The surface covered by the binder centered on a run of target loop residues, C30 to D35 and V41 to F43. It extended over neighboring helices that carried R27, V102, A111, W114, R122 and R126, and over strand residues such as H60, Y65 and W67. The target was a bacterial protein of the polyketide cyclase/dehydrase and lipid transport family, and the binder was an antibody Fv made of VH and VL. Nothing here was tested at the bench: the structures were computed, and every effect on binding is a model's prediction.

Target sequence: MERLPYIDEHAITLDANRADTWSALLRVMCRDPHDATTVPVGFVLDEARAPARFALKGRHWFAVYRWVFELDELDGAARTRLRAATWAAFPGIHGKAYRALVIGTGAHRVAVRWTLKRVAARVHSRRTPVP

Starting design, VH then VL: VH: QVQLVQSGAEVKKPGASVKVSCKASGYTSKYGIVHWVRQAPGQGLEWMGTIQVDSGKTNYAQKFQGRVSMTRDTSTSTVYMELSSLRYEDTAVYYCARIDLYSSEFFPFLPFEKRYYWGQGTLVTVSS VL: QSVLTQPASVSGSPGQSITISCTGTSSDVERLEDVSWYQQHPGKAPKLMIYEDSKRPSGVSSRFSGSKSGNTASLTISGLQAEDEADYYCFSDVGSPNYVFGGGTKLTVL

Predicted structure:
């Protein structure tokens, strides 16, 4: 396991089992939801252990990061806690400036929480159609 | 804006092959997924398969297994669909449709949005 | 034969609302995922009207709405206009690795 500094973790609780939450997560995060390797630009798949863990690593000339989604069963598997944790290193003076721009401003927190909301929206659309 | 421009109409004899191109113009993505869809005259839309632009990995509808080949050229942002052993019933308009999962290369955690684009269609006529 | 069943035709009068259904017909189709709806006028390429079950692309009238429950998706068109007369296709991920179009529905505005 690469050694990267811890940044933060954000979580949301969903009224769905882990299988449904996993499917929704891949449909948010993957170009092809049937191929966990089709992750967004800037990332490479590190691990996909359905339905519990989806880990990405990213290479960027300003930073190196790891982004890990973990799915915990709650209430007898009726609900899921979806956690998104981030580790990152920001080498050099350009990396330090980049860290201030994205971590220090709160942009990263907003982006991660927005992603979790997208997963929640997909879970809800599977259960409650809106005419 | 991304536009998909397909190659021109073709007339082929039964048993021949046809290769249709689909080029992305404007802002291009190396990471899209391209669906190929066809429509015979007076008929509905039919899904043929997909190709992942970055890896070249393909997924074909079972009906076309063994006759269809999808490839790409990342240097020209072009994908290809080749259909072999053509029959009269392969006469159709062939469409490419591209789905990009947009994210910023500057900050990869920015919101991921699927963007959808269609080509204009390519008429392939199979005739003696 | 499509694994997604649509009525062959529907009709309505100007100003009315109509709904076009799209239902998985195979016992292996438990749920529809990422349902899209396409409008196609004669001689034209299909136009995306609804994606991801219920989202409208920019430039598509709010008269078009989509919904999904289980293995059935619906396209609702309110305030029918003459220009809505077209063929409508649903498209869905019905399971790995299959994507499939419905058979299509001809909408006639009377």
């Amino acid at each position: 396991m690469e050694r990267l500094p811890y940044i933060d973790e954000h979580a949301i609780t969903l009224d769905a089992n882990r299988a449904d939450t996993w499917s929704a997560l891949l449909r948010v995060m993957c170009r092809d939801p049937h191929d966990a390797t089709t992750v967004p630009v800037g990332f490479v798949l590190d691990e996909a252990r359905a339905p519990a863990r989806f880990a990405l690593k990213g290479r960027h000339w300003f930073a190196v990061y790891r982004w890990v989604f973990e799915l915990d069963e709650l209430d007898g598997a009726a609900r899921t806690r979806l956690r998104a944790a981030t580790w990152a290193a920001f080498p050099g003076i350009h990396g330090k400036a980049y860290r201030a721009l994205v971590i220090g401003t709160g942009a990263h927190r907003v982006a991660v929480r927005w992603t979790l909301k997208r997963v929640a929206a997909r879970v809800h659309s599977r259960r409650t159609p809106v005419p | 804006q991304v536009q998909l421009v397909q190659s021109g109409a073709e007339v082929k004899k039964p048993g021949a092959s046809v290769k249709v191109s689909c080029k992305a113009s404007g802002y291009t993505s190396k990471y899209g997924i391209v669906h190929w869809v066809r429509q015979a005259p007076g008929q509905g839309l039919e899904w043929m398969g997909t190709i992942q632009v970055d890896s070249g990995k393909t997924n074909y509808a079972q009906k076309f297994q063994g006759r269809v080949s999808m490839t790409r050229d990342t240097s020209t942002s072009t994908v290809y669909m080749e259909l072999s052993s053509l029959r009269y019933e392969d006469t159709a308009v062939y469409y490419c449709a591209r789905i990009d999962l947009y994210s910023s290369e500057f900050f990869p955690f920015l919101p991921f949005e699927k963007r959808y684009y269609w080509g204009q269609g390519t008429l392939v006529t199979v005739s003696s | 034969q499509s694994v997604l069943t649509q009525p062959a035709s529907v009709s309505g009068s100007p100003g009315q609302s109509i709904t076009i259904s799209c239902t998985g017909t195979s016992s292996d189709v438990e749920r529809l995922e990422d349902v899209s709806w396409y409008q196609q006028h004669p001689g034209k390429a299909p136009k995306l009207m609804i994606y991801e079950d219920s989202k409208r692309p920019s430039g598509v009238s709010s008269r078009f709405s989509g919904s999904k429950s289980g293995n059935t998706a619906s396209l609702t068109i309110s305030g029918l206009q003459a220009e809505d007369e077209a063929d409508y296709y649903c498209f869905s991920d019905v399971g790995s690795p299959n994507y499939v179009f419905g058979g299509g529905t001809k909408l006639t505005v009377l």

Residues were numbered sequentially along each chain. Binder residues carry the prefix VH or VL; all others belong to the target. In the starting design, CDR-H3 supplied much of the nonpolar contact, with VH F106, F107, P108 and F109 set among F43, H60, Y65, Y98, V102 and A111. Charged pairs surrounded it: VH D54 with R31, VH K57 with D35, and VL E33, D34 and D93 with R27.

The first design carried VH S103N, in CDR-H3. In its presence, binding to the target appeared greatly diminished in the model, and the parent sequence was kept. VH S103 had only brushed V41, while with N103 the model could not place the complex with confidence. So slight a contact does not explain so large a predicted loss.

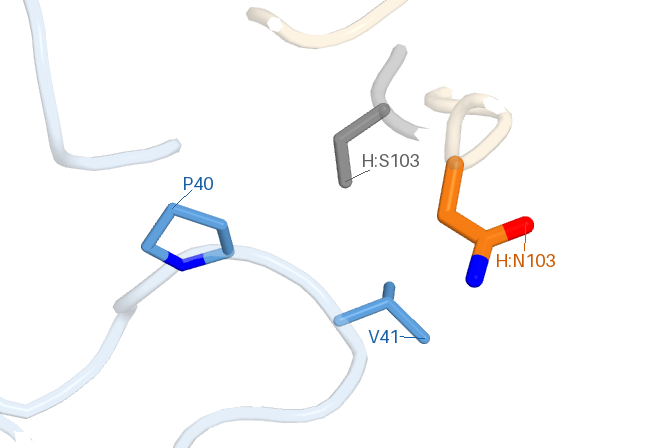
Close-up of VH S103N near P40 and V41 of the target, with the old side chain in gray, the new one in orange and target residues in blue. In every panel, a dashed line is a polar contact in that particular model; only those that persist from model to model count as bonds in the text.

The next design combined two CDR-H2 mutations, VH Q52E/D54M. When they were applied, contact with the target was predicted to weaken greatly, so the parent sequence stood. VH Q52 had hydrogen-bonded to D35, and VH D54 had formed a salt bridge with R31; neither new residue was placed reliably. Together the mutations removed a negative charge near R31 and added one near D35, which may explain the loss, though the two were not separated.

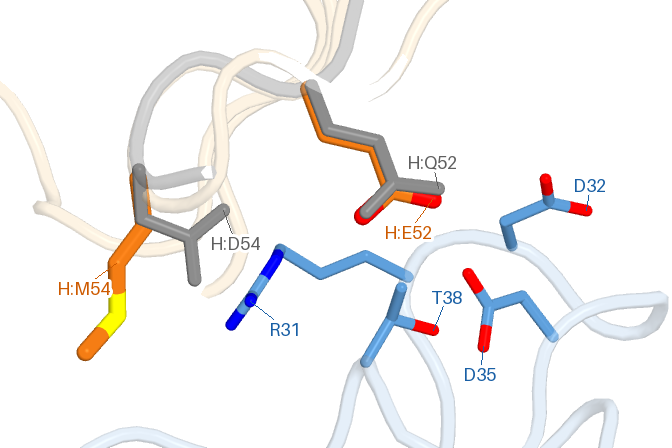
Close-up of VH Q52E/D54M, laid onto the earlier design's pose, near R31, D32, D35 and T38 of the target.

VH Y31D/F106T changed one residue in CDR-H1 and one in CDR-H3. Under this pair, the interface with the target was predicted to become weaker, and the parent sequence was unchanged. VH D31 gained a salt bridge with R31 but lost the packing of Y31 against V41. VH T106 kept the backbone hydrogen bonds to H60 and Y98, yet gave up the side-chain packing of F106 on F62, Y98 and L101. The smaller nonpolar surface at VH 106 probably contributed, although the pair does not show how much.

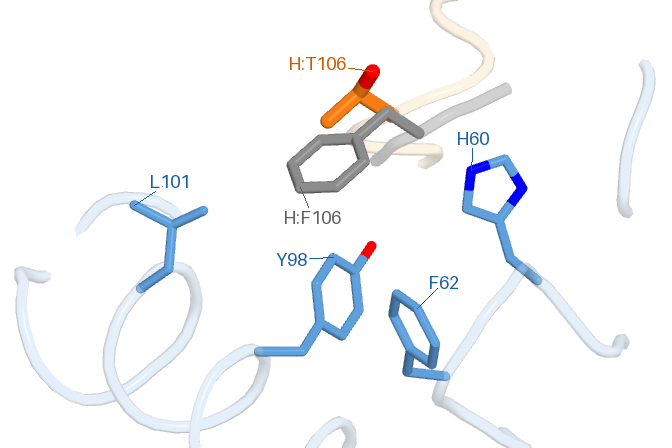
Close-up of VH F106T near H60, F62, Y98 and L101 of the target.

The following design joined two CDR-H3 mutations, VH L101F/F107L. Probably, by the model's estimate, they left the binder binding the target much more tightly, and the pair was carried into the parent sequence. VH F101 packed on R31, as L101 had. VH L107 still touched V102 but no longer packed on A107, H108 or A111. The contacts therefore do not account for the predicted gain, and neither mutation can be credited alone.

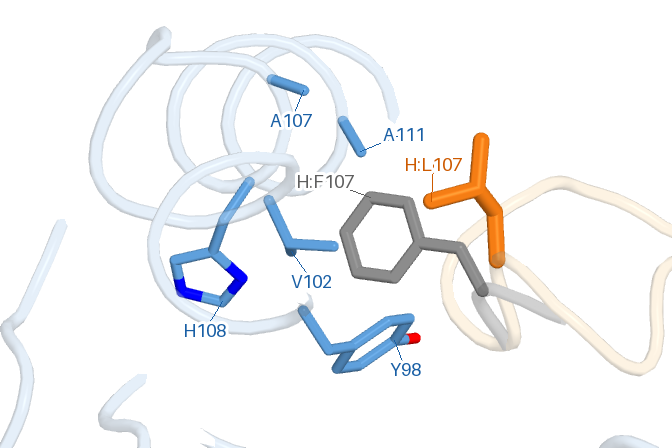
Close-up of VH F107L near Y98, V102, A107, H108 and A111 of the target.

VH S103N was then made again, this time in the new parent sequence. On the computed ranking it was a non-event for binding, and it was not carried forward. VH S103 had packed on V41; N103 did the same and added a side-chain hydrogen bond to the V41 backbone. VH L110 also gained packing on W114. These additions brought no predicted benefit, and the contrast with the earlier result suggests that the effect of this mutation depends on the rest of the sequence.

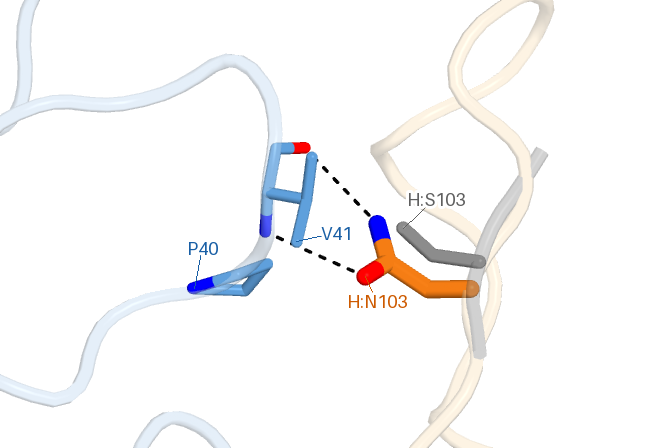
Close-up of VH S103N in the later parent sequence, near P40 and V41 of the target.

VH F101G/P108L altered two more CDR-H3 positions. Put simply, the model expected this binder to stick to the target far less tightly, and the parent sequence was retained. VH G101 lost the packing of F101 on R31, whereas L108 still packed on H60 and Y65, as P108 had. Elsewhere, VL R31 no longer packed on R126, while VH E105, VH F106 and VL E52 gained contacts. Glycine has no side chain to cover R31, a plausible source of the loss, but the pair leaves the division of blame open.

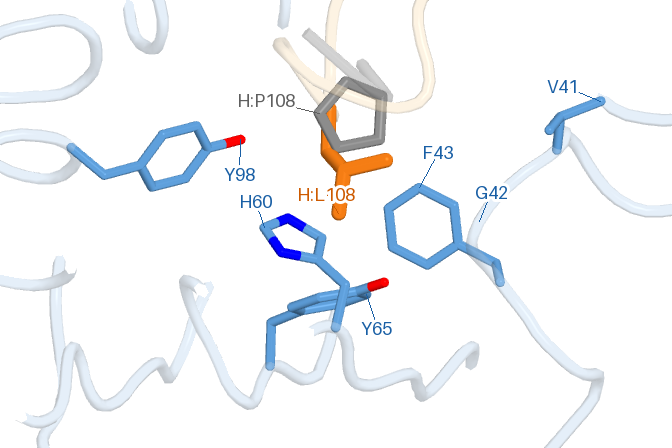
Close-up of VH P108L near V41, G42, F43, H60, Y65 and Y98 of the target.

VH S104N was a single CDR-H3 mutation. In its presence, binding to the target appeared unaffected in the model, and the parent sequence stayed as it was. Neither VH S104 nor N104 held a steady contact with the target, which fits the neutral prediction.

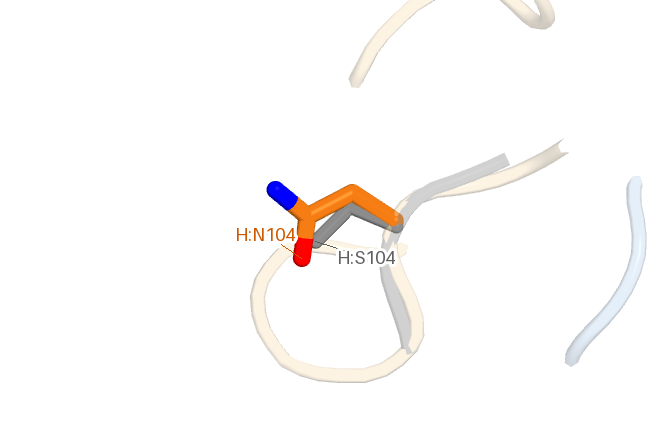
Close-up of VH S104N, with no target residue close enough to be drawn.

The next design paired VH Y31S, in CDR-H1, with VL Y99F, in CDR-L3. When these were applied, contact with the target was predicted to weaken greatly, and neither was kept. VH S31 still packed on R31 but lost the contact of Y31 with V41. VL F99 lost the light touches that Y99 had made on D32, P33 and H34. Serine's smaller side chain probably covered less of the target at VH 31, but the share owed to each mutation is unknown.

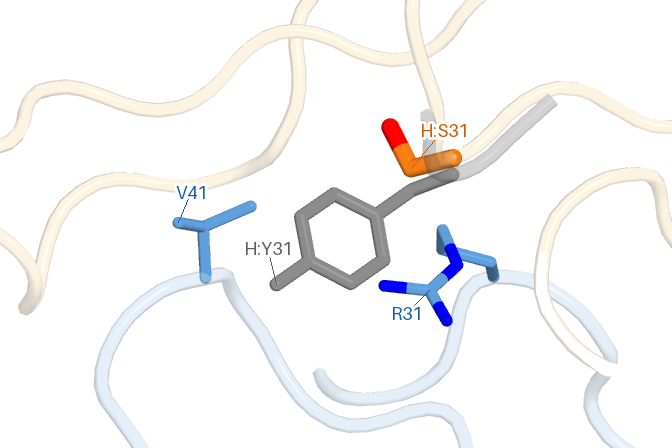
Close-up of VH Y31S near R31 and V41 of the target.

VH P108F put an aromatic side chain at a CDR-H3 position that already packed on H60 and Y65. Under this mutation, the interface with the target was predicted to become neither stronger nor weaker, and the parent sequence kept its proline. VH F108 held both contacts and added F43, while neighboring VH F109 gained V102 and A111. The larger nonpolar surface evidently brought no predicted advantage.

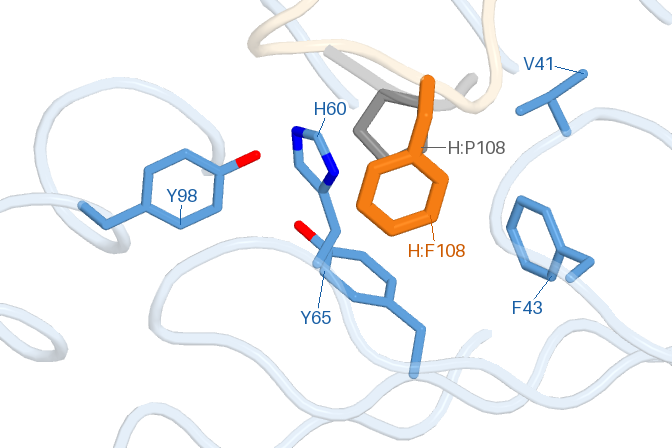
Close-up of VH P108F near V41, F43, H60, Y65 and Y98 of the target.

VH I33Y, in CDR-H1, was combined with VL D93Q, in CDR-L3. Probably, the model indicated, the pair left the binder binding the target far less tightly, and the parent sequence was retained. VH Y33 packed on R31 and D32, just as I33 had, although VH Q52 lost its hydrogen bond to D32. VL Q93 replaced a salt bridge with R27 by a hydrogen bond and lost D93's own contacts with H34. Loss of the negative charge facing R27 is a likely contributor, though VH I33Y was not ruled out.

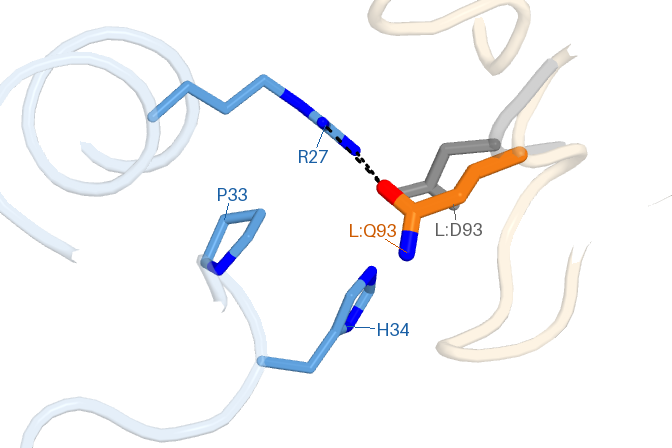
Close-up of VL D93Q near R27, P33 and H34 of the target.

VH L107M/F109L exchanged two nonpolar CDR-H3 residues for others. By the model's reckoning this was a non-event for binding, and the parent sequence was unchanged. VH M107 kept V102 and added A107. VH L109 kept F43 and W67 and gained A111, but lost Y65 and H108. The pair preserved the nonpolar character of this patch, which may be why the prediction held steady.

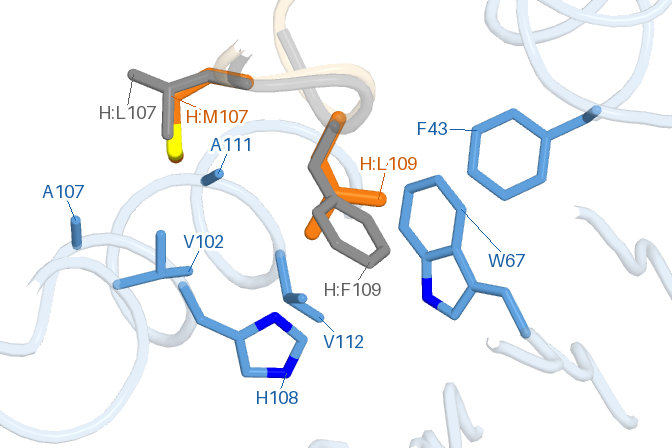
Close-up of VH L107M/F109L near F43, W67, V102, A107, H108, A111 and V112 of the target.

VH E105P replaced an acidic CDR-H3 residue with proline. Put simply, the mutation was predicted to make this binder stick to the target more tightly, and it joined the parent sequence. VH E105 had only grazed H60 and W61, and P105 only grazed H60. The changes lay alongside: VH F106 gained packing on H60 and F62 while losing it on Y98, and VH F109 gained T86. Proline's rigidity may have steadied the loop in a favorable shape, but that is an inference.

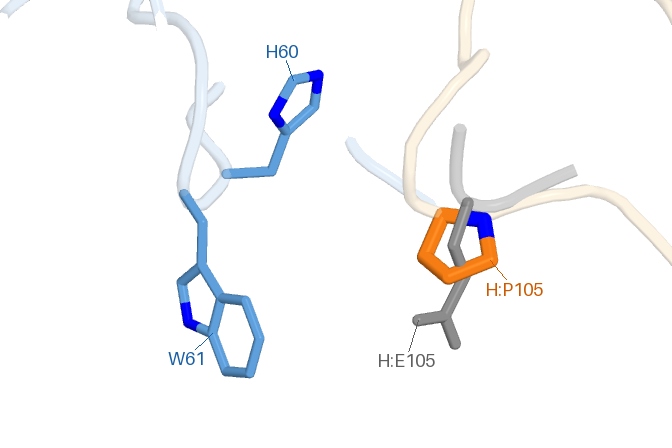
Close-up of VH E105P near H60 and W61 of the target.

VH I33R, in CDR-H1, was joined with VL D34W, in CDR-L1. In their presence, binding to the target appeared greatly diminished in the model, and the parent sequence was kept. VH I33 had packed on R31 and D32, and VL D34 had formed salt bridges with R27 and R122; neither replacement was placed with confidence. Tryptophan cannot supply the negative charge that those two arginines had faced, a probable factor, but VH I33R may have contributed as well.

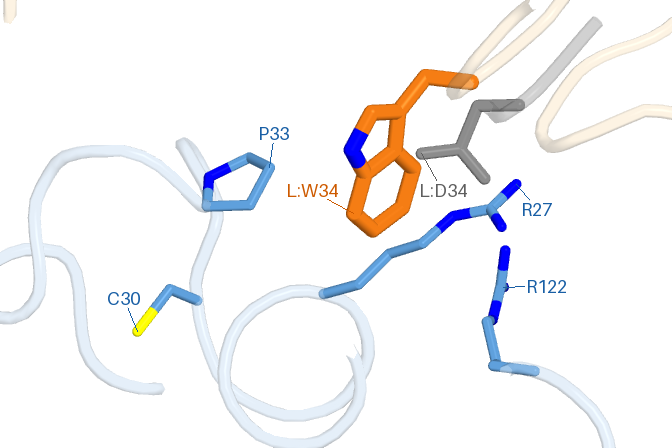
Close-up of VL D34W near R27, C30, P33 and R122 of the target.

VH F106W exchanged one aromatic CDR-H3 residue for a larger one. When it was applied, contact with the target was predicted to weaken, and phenylalanine was retained. VH W106 still packed on F62 and kept the backbone hydrogen bond to Y98, but lost packing on H60 and W61 and the backbone hydrogen bond to H60. The bulkier ring probably fitted this site less well.

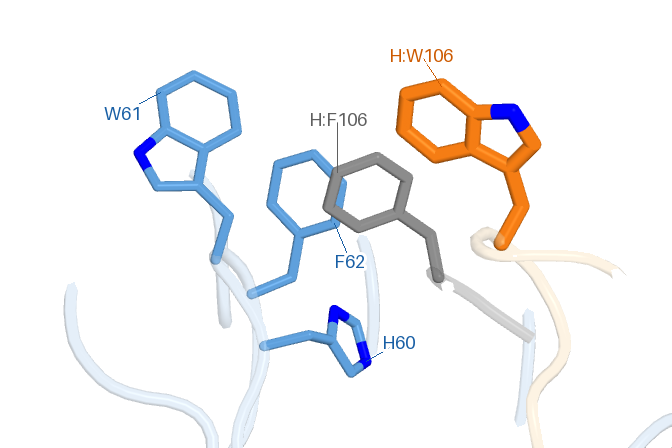
Close-up of VH F106W near H60, W61 and F62 of the target.

The best design overall was therefore the starting design with VH L101F/E105P/F107L, predicted to bind far better than the start.

Final design, VH then VL: VH: QVQLVQSGAEVKKPGASVKVSCKASGYTSKYGIVHWVRQAPGQGLEWMGTIQVDSGKTNYAQKFQGRVSMTRDTSTSTVYMELSSLRYEDTAVYYCARIDFYSSPFLPFLPFEKRYYWGQGTLVTVSS VL: QSVLTQPASVSGSPGQSITISCTGTSSDVERLEDVSWYQQHPGKAPKLMIYEDSKRPSGVSSRFSGSKSGNTASLTISGLQAEDEADYYCFSDVGSPNYVFGGGTKLTVL

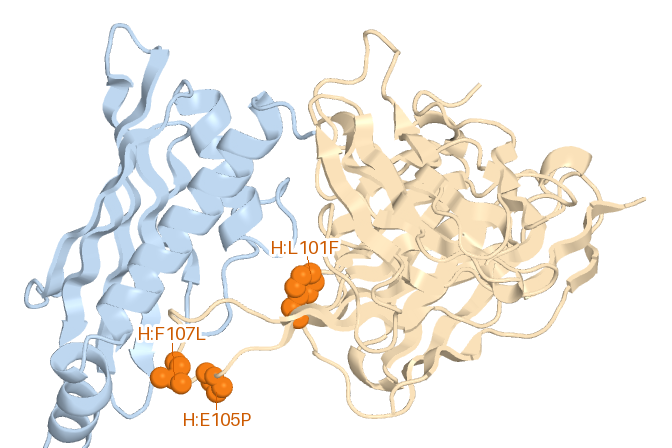
The whole final complex, with the target in pale blue, the binder in pale orange and the side chains that differ from the start as orange spheres.

For this target, the predictions favored a nonpolar CDR-H3 framed by well-placed charges. Phenylalanine at VH 106 was the clearest requirement: tryptophan alone was predicted to be worse, and threonine appeared in a weaker pair. Proline at VH 105 was favored on its own. VH 101 seemed to want a side chain that covers R31, and VH 107 accepted leucine or methionine, but those readings rest on paired mutations. Proline and phenylalanine were equivalent at VH 108, and leucine was tolerated at VH 109 alongside VH L107M.

Around that core, acids at VL 34 and VL 93 suited R27, with R122 also facing VL D34, and VH D54 suited R31. Replacing any of them came with a large predicted loss, always in company with a second mutation. Tyrosine at VH 31 and isoleucine at VH 33 likewise looked worth keeping, with the same doubt. The designs to avoid, on this evidence, are those that strip negative charge from the target's arginines, place it near D35, or trade VH F106 for a smaller or bulkier side chain. Added contacts alone were a poor guide, since several designs gained them without any predicted improvement.